Client: Which surface of the target does this nanobody cover?

Consultant: The target is a hydrolase from Pedobacter. The nanobody covers a helix near the start of the chain, the end of a second helix, and nearby loops, including the chain's tail. All structures and binding outcomes here are computed, not measured in an assay.

Client: The target sequence is: MKKSLLLFCFVVLFAASGKSQTIPVKYQELLKKMVANKTSDQLIGFAKTLIGIPYRYASSNPAIGFDCSGFVSYVFHNFGVNVPRSSTEFNQAGTPVKLENAKVGDVLIFTGTNPRKRVVGHVGIIADIEGDTIKFIHSTSGKAHGVTVTTLNPYYKSRLMRAVSIL

The starting nanobody, numbered sequentially rather than by an antibody scheme, is: QVQLQESGGGLVQAGGSLRLSCAASGRTFRINIMGWFRQAPGKEREFVAAILWGGGNTNYADSVKGRFTISRDNAKNTVYLQMNSLKPEDTAVYYCAALEVFPNLKLKAYWGQGTQVTVSS

Predicted starting complex, target first:
């Protein structure tokens, strides 16, 4: 006489998940203002302190040099905002703006040196707008071979894909 | 992908001091803001203090200005809250928060588990 008692215990284990929670809505604007209260003059002022740092492929280290997106990401991270490290990802970063509505601190996105190939190859930050003249700051492998300010001339206009607002 | 560990909570007499610490680990390279919130029983979680990681700009709730100081040690990925002149009203669970800021000021937050601070009268 052997009684087999099959006890089905359904144990439902709710593991406490360590999900990130949002910031309470009433404090989100306060925290955003810690970044937004900084001005475009402060962003560009910092970027200009880096003029003359050499171009370095695949680097965002000011001690050895910058590639184009390494410079842009370094400047914005110092300002308090994360932007893509790779220039190819900038087409999806920020809010598109028409060049006529762009402002100091907006990012310019360019093709590579062949303007007919409409693939991202370079990026820079608008540093100054005076009338129809736009100047941008960037790390270039070209003539300056480093961080410099360049006028948005016909050559760079031919390479321009779009402008984006980060802030 | 960011983990936060608070420490330094405990029981203290009114007028006393405590120093809270919050160590960040994991993928910390995108943290732009760190800060402290607190929650007393029966109350909503409230802001205490925050610091920009790269520049050191700070913000404080009015109730703690002049008594609390937020600071950071970037080499240790750690933020501190020095709490002086503690009052019974400061009794709460204190939560560390770390924020990543993305284009258009989109926030992503990570939270610690909290550390209890109890201020006896």
């Amino acid at each position: 006489m052997k009684k087999s008692l099959l006890l089905f215990c359904f144990v439902v284990l709710f593991a406490a998940s360590g999900k990130s929670q949002t910031i309470p809505v009433k404090y989100q604007e306060l925290l955003k203002k810690m970044v937004a209260n900084k001005t475009s003059d402060q962003l560009i002022g910092f970027a200009k302190t880096l003029i003359g740092i050499p171009y370095r492929y695949a680097s965002s280290n000011p001690a050895i040099g910058f590639d184009c997106s390494g410079f842009v990401s370094y400047v914005f991270h110092n300002f308090g905002v994360n932007v893509p490290r790779s220039s190819t990802e900038f087409n999806q970063a920020g809010t598109p703006v028409k060049l006529e509505n762009a402002k100091v601190g907006d990012v310019l996105i360019f093709t590579g040196t062949n303007p007919r190939k409409r693939v991202v190859g370079h990026v820079g930050i608008i540093a100054d707008i005076e009338g129809d003249t736009i100047k941008f700051i960037h790390s270039t492998s070209g003539k300056a071979h480093g961080v410099t300010v360049t006028t948005l001339n016909p050559y760079y206009k031919s390479r321009l894909m779009r402008a984006v607002s980060i802030l | 992908q960011v983990q936060l560990q608070e420490s330094g909570g405990g029981l203290v007499q009114a007028g006393g001091s405590l120093r809270l610490s919050c160590a960040a680990s994991g993928r910390t390279f995108r943290i732009n803001i760190m800060g402290w919130f607190r929650q007393a029983p029966g109350k909503e979680r409230e802001f205490v203090a925050a610091i920009l990681w790269g520049g050191g700009n700070t913000n404080y709730a009015d109730s703690v200005k002049g008594r609390f100081t937020i600071s950071r040690d970037n080499a240790k990925n750690t933020v501190y809250l020095q709490m002086n002149s503690l009052k019974p009203e400061d009794t709460a669970v204190y939560y560390c928060a770390a924020l990543e800021v993305f284009p258009n000021l989109k926030l992503k937050a990570y939270w610690g588990q909290g550390t209890q601070v109890t201020v006896s009268s």

Tell me whether F102V affects binding.

Consultant: It seems to: predicted binding weakens greatly. Binder Phe102, in CDR3, rests against target Asn82. With valine there is no reliable model of the complex, so I can only infer that a small, branched side chain cannot replace the ring.

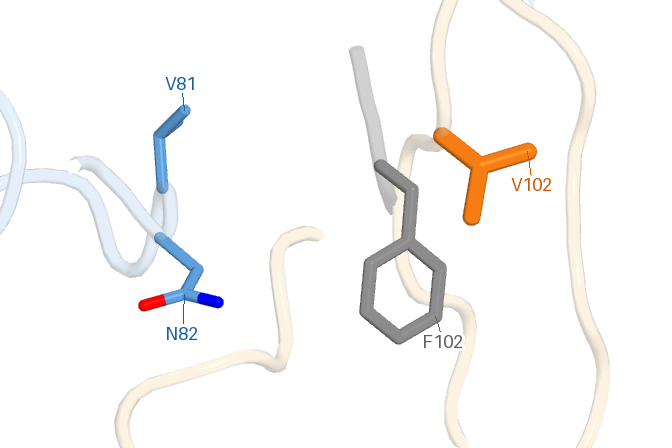
F102V is shown near target Val81 and Asn82, with the old side chain gray, the new one orange and target residues blue. In every panel, a dashed line is a polar contact in that particular model; only those that persist from model to model count as bonds in the text.

Client: Would F102W bind more weakly than the running best, or more strongly?

Consultant: More strongly, the prediction says. Tryptophan lies against target Asn82 as phenylalanine does, and its broader ring plausibly covers that amide better. F102W is carried forward.

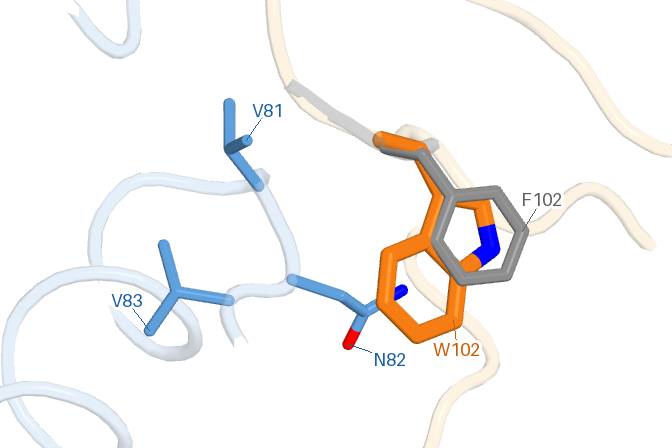
F102W is shown with target Val81, Asn82 and Val83.

Client: Identify the impact of R30I/P103M on binding strength.

Consultant: Computed binding strength decreases. In CDR1, Ile30 keeps the backbone hydrogen bond to target Asn82 but loses arginine's packing there. In CDR3, Met103 retains proline's contact with target Ile166 and also reaches Val83, Pro84 and Ala93, while binder Val101 loses target Val81. This round cannot assign the loss to either substitution, and the pair is dropped.

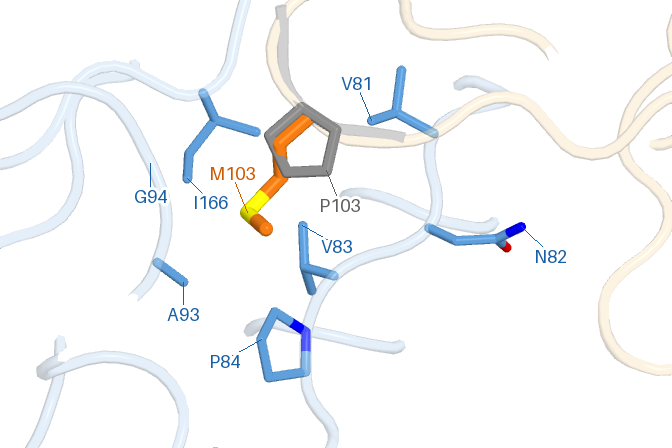
P103M is shown with target residues including Val83, Pro84, Ala93 and Ile166.

Client: I need a binder at least as good as the running best. Does L107I clear that bar?

Consultant: No, it is predicted to fall short. Leu107 in CDR3 sits against Gln28 and Lys32 on the target's helix, whereas isoleucine only grazes them. The two are similarly hydrophobic, so shape probably matters: isoleucine branches closer to the backbone.

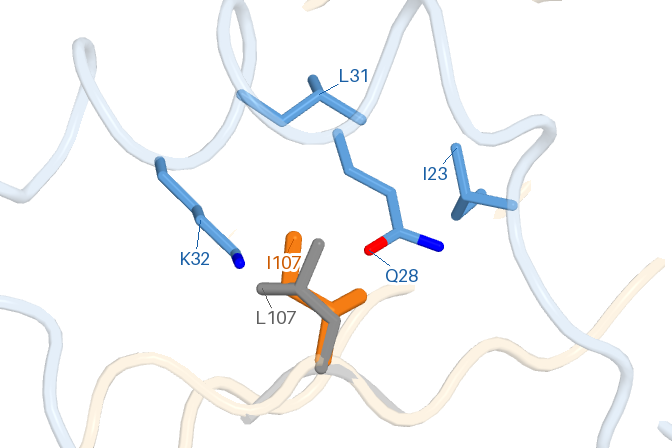
L107I is shown with target Ile23, Gln28, Leu31 and Lys32.

Client: Might A50L be expected to bind more poorly?

Consultant: Yes, much poorer binding is expected. Ala50 in CDR2 touches target Met34. Leucine adds target Leu31, but binder Phe37 loses target Ile23 and binder Leu107 loses target Gln28. The extra bulk seems to disturb an already close fit.

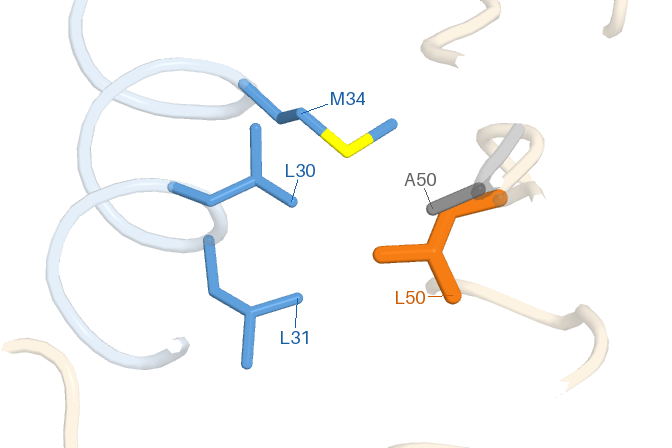
A50L is shown with target Leu30, Leu31 and Met34.

Client: Tell me whether T58S affects binding.

Consultant: It seems to: modelled binding weakens sharply. Either residue at this CDR2 position merely brushes target Met34, so direct contacts don't explain it. The binder shifts, losing hydrogen bonds to target His77 and Asn82. Threonine's methyl may help support the nanobody's own shape.

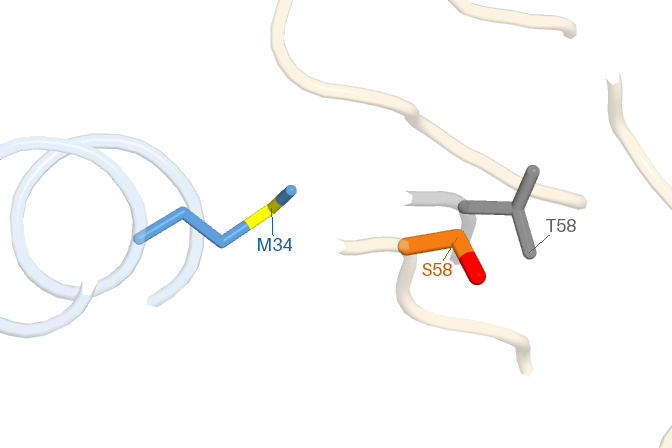
T58S is shown with target Met34.

Client: Would R30I/N57F bind more weakly than the running best, or more strongly?

Consultant: Stronger binding is predicted. Binder Ile30 trades arginine's packing on target Asn82 for His77 and Gly80, keeping its backbone hydrogen bond. In CDR2, Asn57 hardly reaches the target, while Phe57 lies against target Lys38. Binder Asn32 also switches its hydrogen bonding from target Asn82 to the backbone of Phe79 and Gly80. Either new nonpolar contact could help, and both substitutions are carried forward.

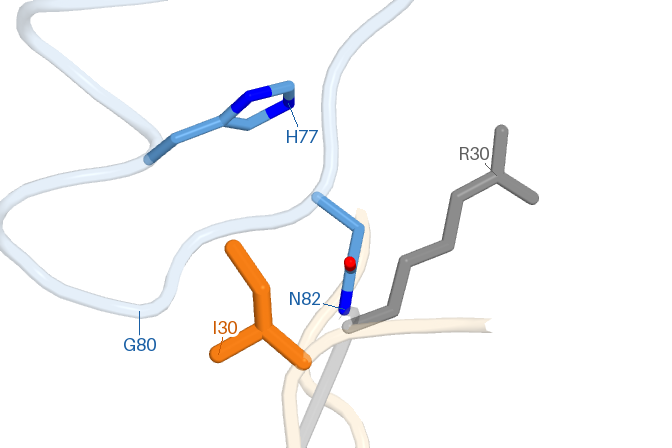
R30I is shown with target His77, Gly80 and Asn82.

Client: Identify the impact of L105D.

Consultant: Predicted binding strength decreases greatly. Leu105 in CDR3 nestles among target Lys32, Val35 and Leu167. Aspartate keeps only Lys32, adding a backbone hydrogen bond to it. A carboxylate is probably costly to bury on this greasy patch, even beside a lysine.

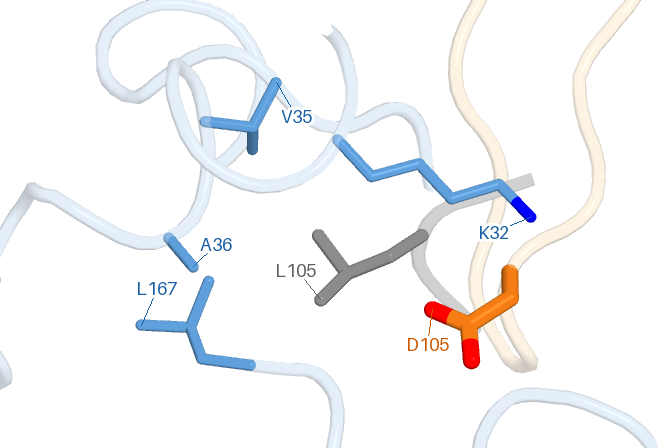
L105D is shown with target Lys32, Val35, Ala36 and Leu167.

Client: Does P103N at least match the running best?

Consultant: No, it is expected to fall far short. Binder Pro103 here touches target Val83, Ala93 and Ile166. Asparagine finds no lasting contact, and the binder shifts. Proline likely supplies both a compact nonpolar surface and a restraint on the loop.

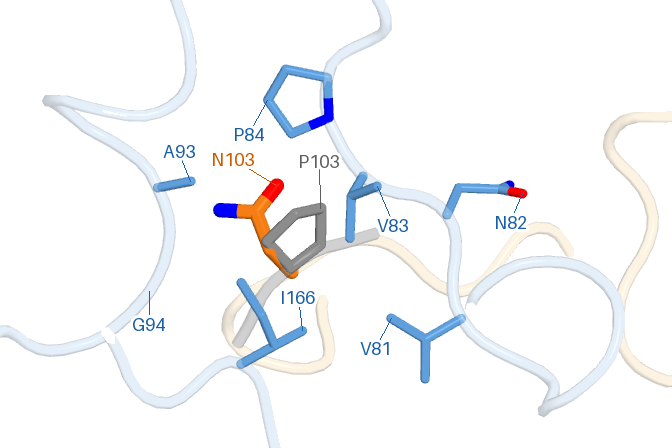
P103N is shown with target residues including Val83, Ala93 and Ile166.

Client: Might N32G bind more poorly?

Consultant: No; it is predicted to bind better. Asn32 in CDR1 hydrogen-bonds to the backbone of target Phe79 and Gly80, while glycine scarcely meets Gly80. Those lost contacts don't explain a gain; perhaps glycine relieves crowding or loop strain. N32G joins the running best.

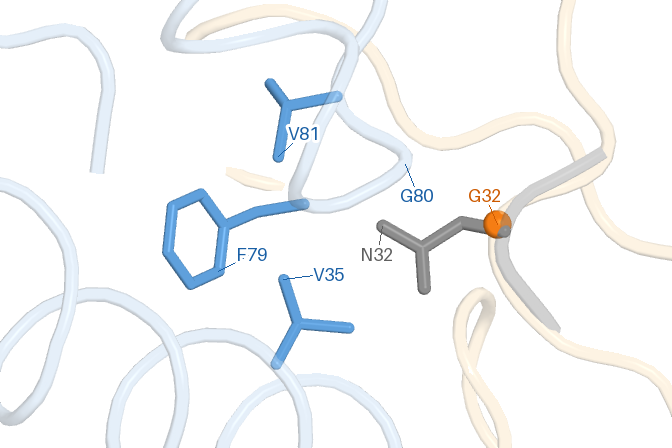
N32G is shown with target Val35, Phe79, Gly80 and Val81.

Client: Tell me whether L52F/V101A affects binding.

Consultant: It seems to: computed binding weakens greatly. Leu52 in CDR2 touches target Met34, Val35 and Lys38. Val101 in CDR3 touches target Val35 and Val81, and its backbone pairs with that of Asn82. The variant cannot be placed reliably on the target. Phenylalanine might crowd the helix or alanine might leave a gap, but their effects can't be separated.

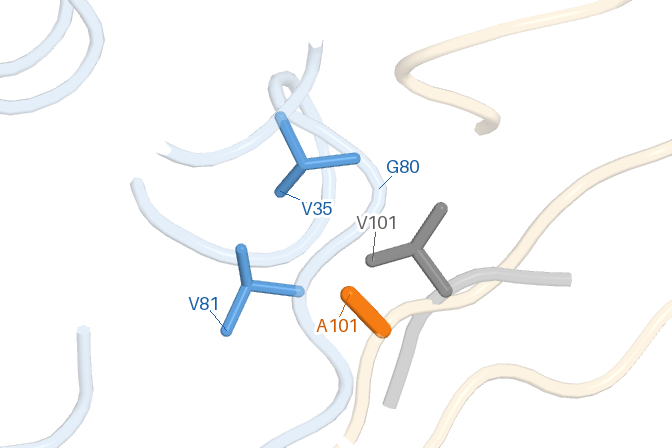
V101A is shown with target Val35, Gly80 and Val81.

Client: Would A109V bind more weakly or more strongly?

Consultant: Probably neither; the predictions are roughly equal. Both residues at this CDR3 position touch target Ile23. Alanine's backbone hydrogen bond to target Gln21 goes, but binder Trp111 gains one, perhaps compensating. The salt bridge from binder Glu44 to target Lys26 also disappears. The running best keeps alanine.

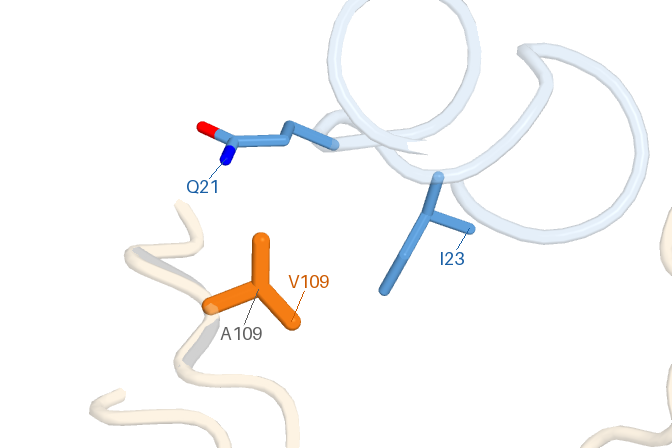
A109V is shown with target Gln21 and Ile23, the old binder laid onto the new pose.

Client: Identify the impact of W102H.

Consultant: Modelled binding strength decreases. Histidine still meets target Asn82, but with a smaller, more polar ring than tryptophan's. Together with valine and phenylalanine, this suggests that the position rewards a broad aromatic surface.

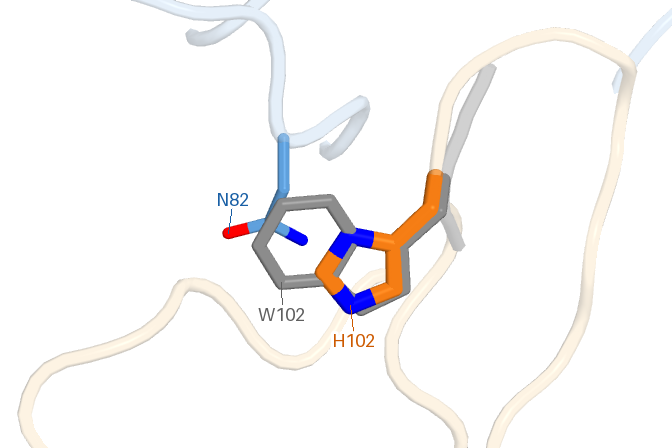
W102H is shown with target Asn82.

Client: I need to match the running best or better. Does L105R clear that bar?

Consultant: No, it falls well short in the prediction. Arginine keeps target Lys32 but loses leucine's contacts with Val35 and Leu167, and it brings like charges together. Since aspartate also fares badly, lost hydrophobic packing is the likelier common cause.

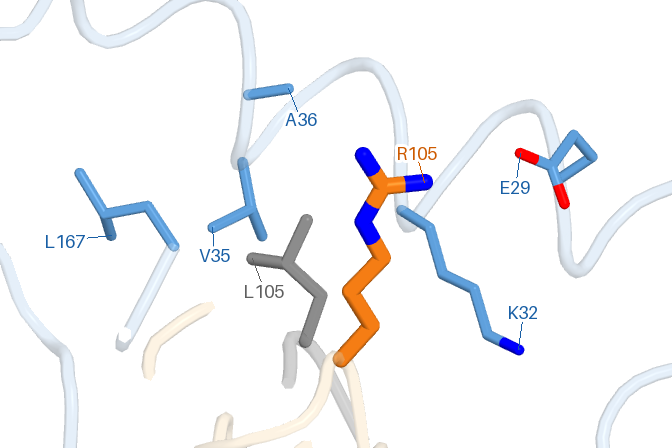
L105R is shown with target Glu29, Lys32, Val35, Ala36 and Leu167.

Client: Might F57N bind more poorly?

Consultant: No; similar binding is expected. Asparagine touches target Lys38 as phenylalanine does and adds a hydrogen bond to it. This reversal suggests that R30I supplies the gain in R30I/N57F, and hence that P103M causes the loss in R30I/P103M, although the backgrounds differ. Binder Phe57 stays.

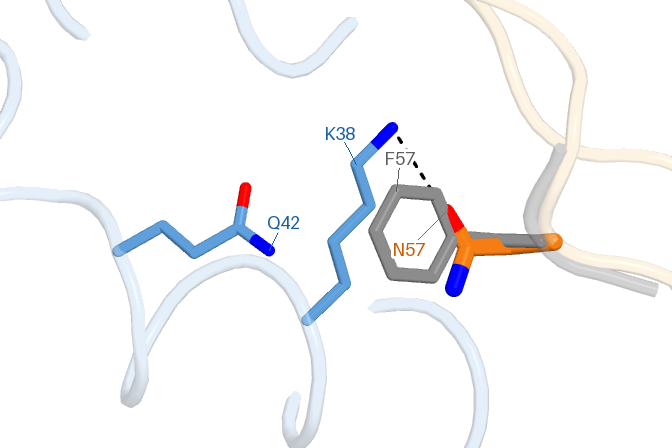
F57N is shown with target Lys38 and Gln42.

Client: Tell me whether L99I affects binding.

Consultant: It doesn't appear to in the prediction. Both isomers at this CDR3 position rest on target Ile23, which binder Leu107 now also reaches. This spot seems to accept either branching pattern. The running best keeps leucine.

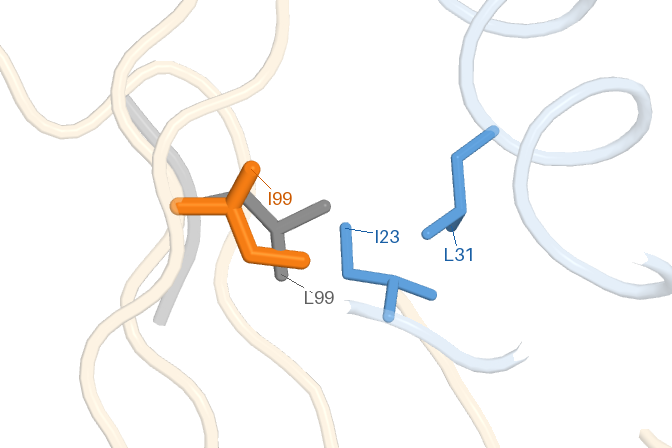
L99I is shown with target Ile23 and Leu31.

Client: Would L107Y bind more weakly or more strongly?

Consultant: Much more weakly, as modelled. Binder Leu107 now lies against target Leu31 and Lys32. Tyrosine keeps Lys32, reaches target Ile23 and hydrogen-bonds to Gln28, but loses Leu31. With isoleucine also unfavorable, leucine's particular shape appears to matter more than added contacts.

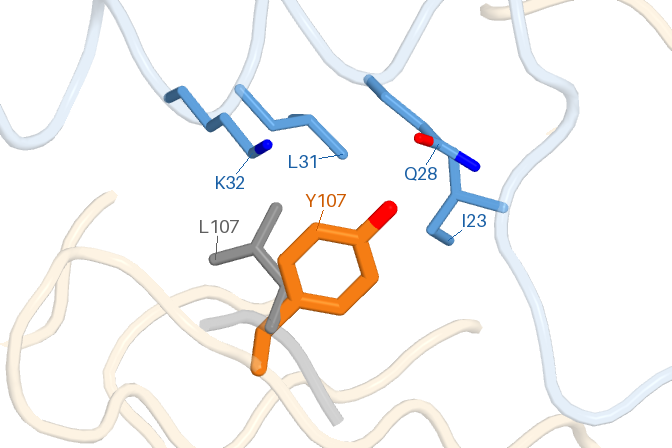
L107Y is shown with target Ile23, Gln28, Leu31 and Lys32.

Client: Identify the impact of Y110L.

Consultant: Predicted binding strength decreases steeply. Tyr110 in CDR3 lies against target Lys19 and Ser20, whereas leucine makes no consistent contact. Binder Glu44 also loses its salt bridge, and binder Trp53 loses target Gly80. The long, flat ring may help steady this edge of the interface.

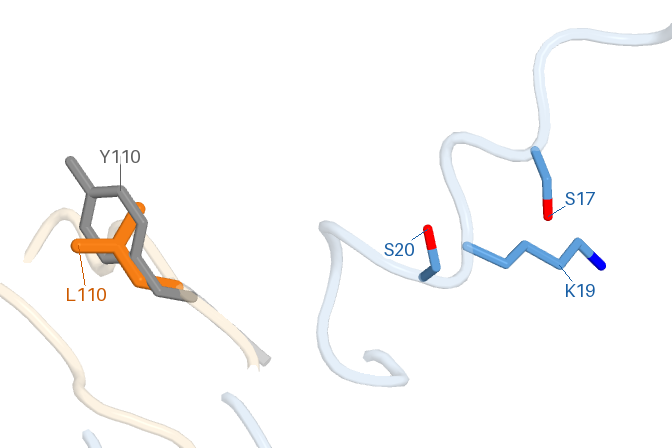
Y110L is shown with target Ser17, Lys19 and Ser20.

Client: Which design comes out best overall?

Consultant: The one carrying R30I/N32G/N57F/F102W. It is predicted to bind far better than the start, with a confidently modelled interface. Its sequence is: QVQLQESGGGLVQAGGSLRLSCAASGRTFIIGIMGWFRQAPGKEREFVAAILWGGGFTNYADSVKGRFTISRDNAKNTVYLQMNSLKPEDTAVYYCAALEVWPNLKLKAYWGQGTQVTVSS

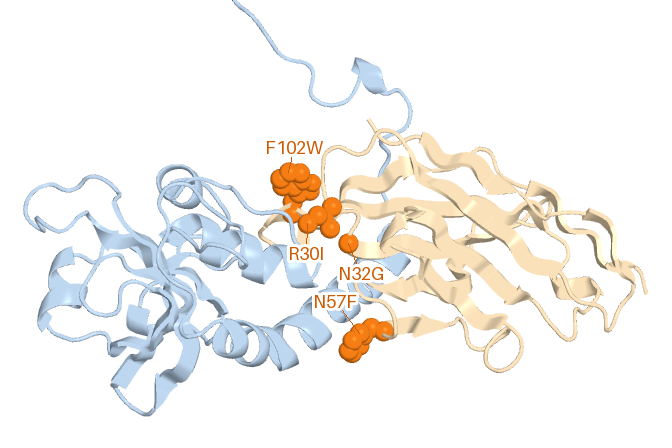
The whole final complex is shown with the target pale blue, the binder pale orange and the side chains that differ from the start as orange spheres.

Client: What does this target want from a binder?

Consultant: The predictions favor closely fitted nonpolar side chains along the target's helix at Leu31, Lys32, Met34 and Val35. On the binder, that means a small Ala50 and leucines at 105 and 107. Binder Leu52 and Val101 are worth keeping too, though they are only changed together.

Against the target's loops, they favor a large aromatic at binder position 102, proline at 103 and tyrosine at 110. In CDR1, they favor glycine at 32 and probably isoleucine at 30. Backbone hydrogen bonds to target Asn82 and Ile166, and packing by binder framework residues Phe37, Phe47 and Trp111, complete the modelled interface, though their contributions are untested. Binder positions 57, 99 and 109 tolerate the alternatives tried.

The predictions disfavor either charge at binder position 105, bulk at 50, smaller side chains at 102, and even the mild-looking L107I and T58S. An extra contact or hydrogen bond is no reason to give up a side chain that already fits.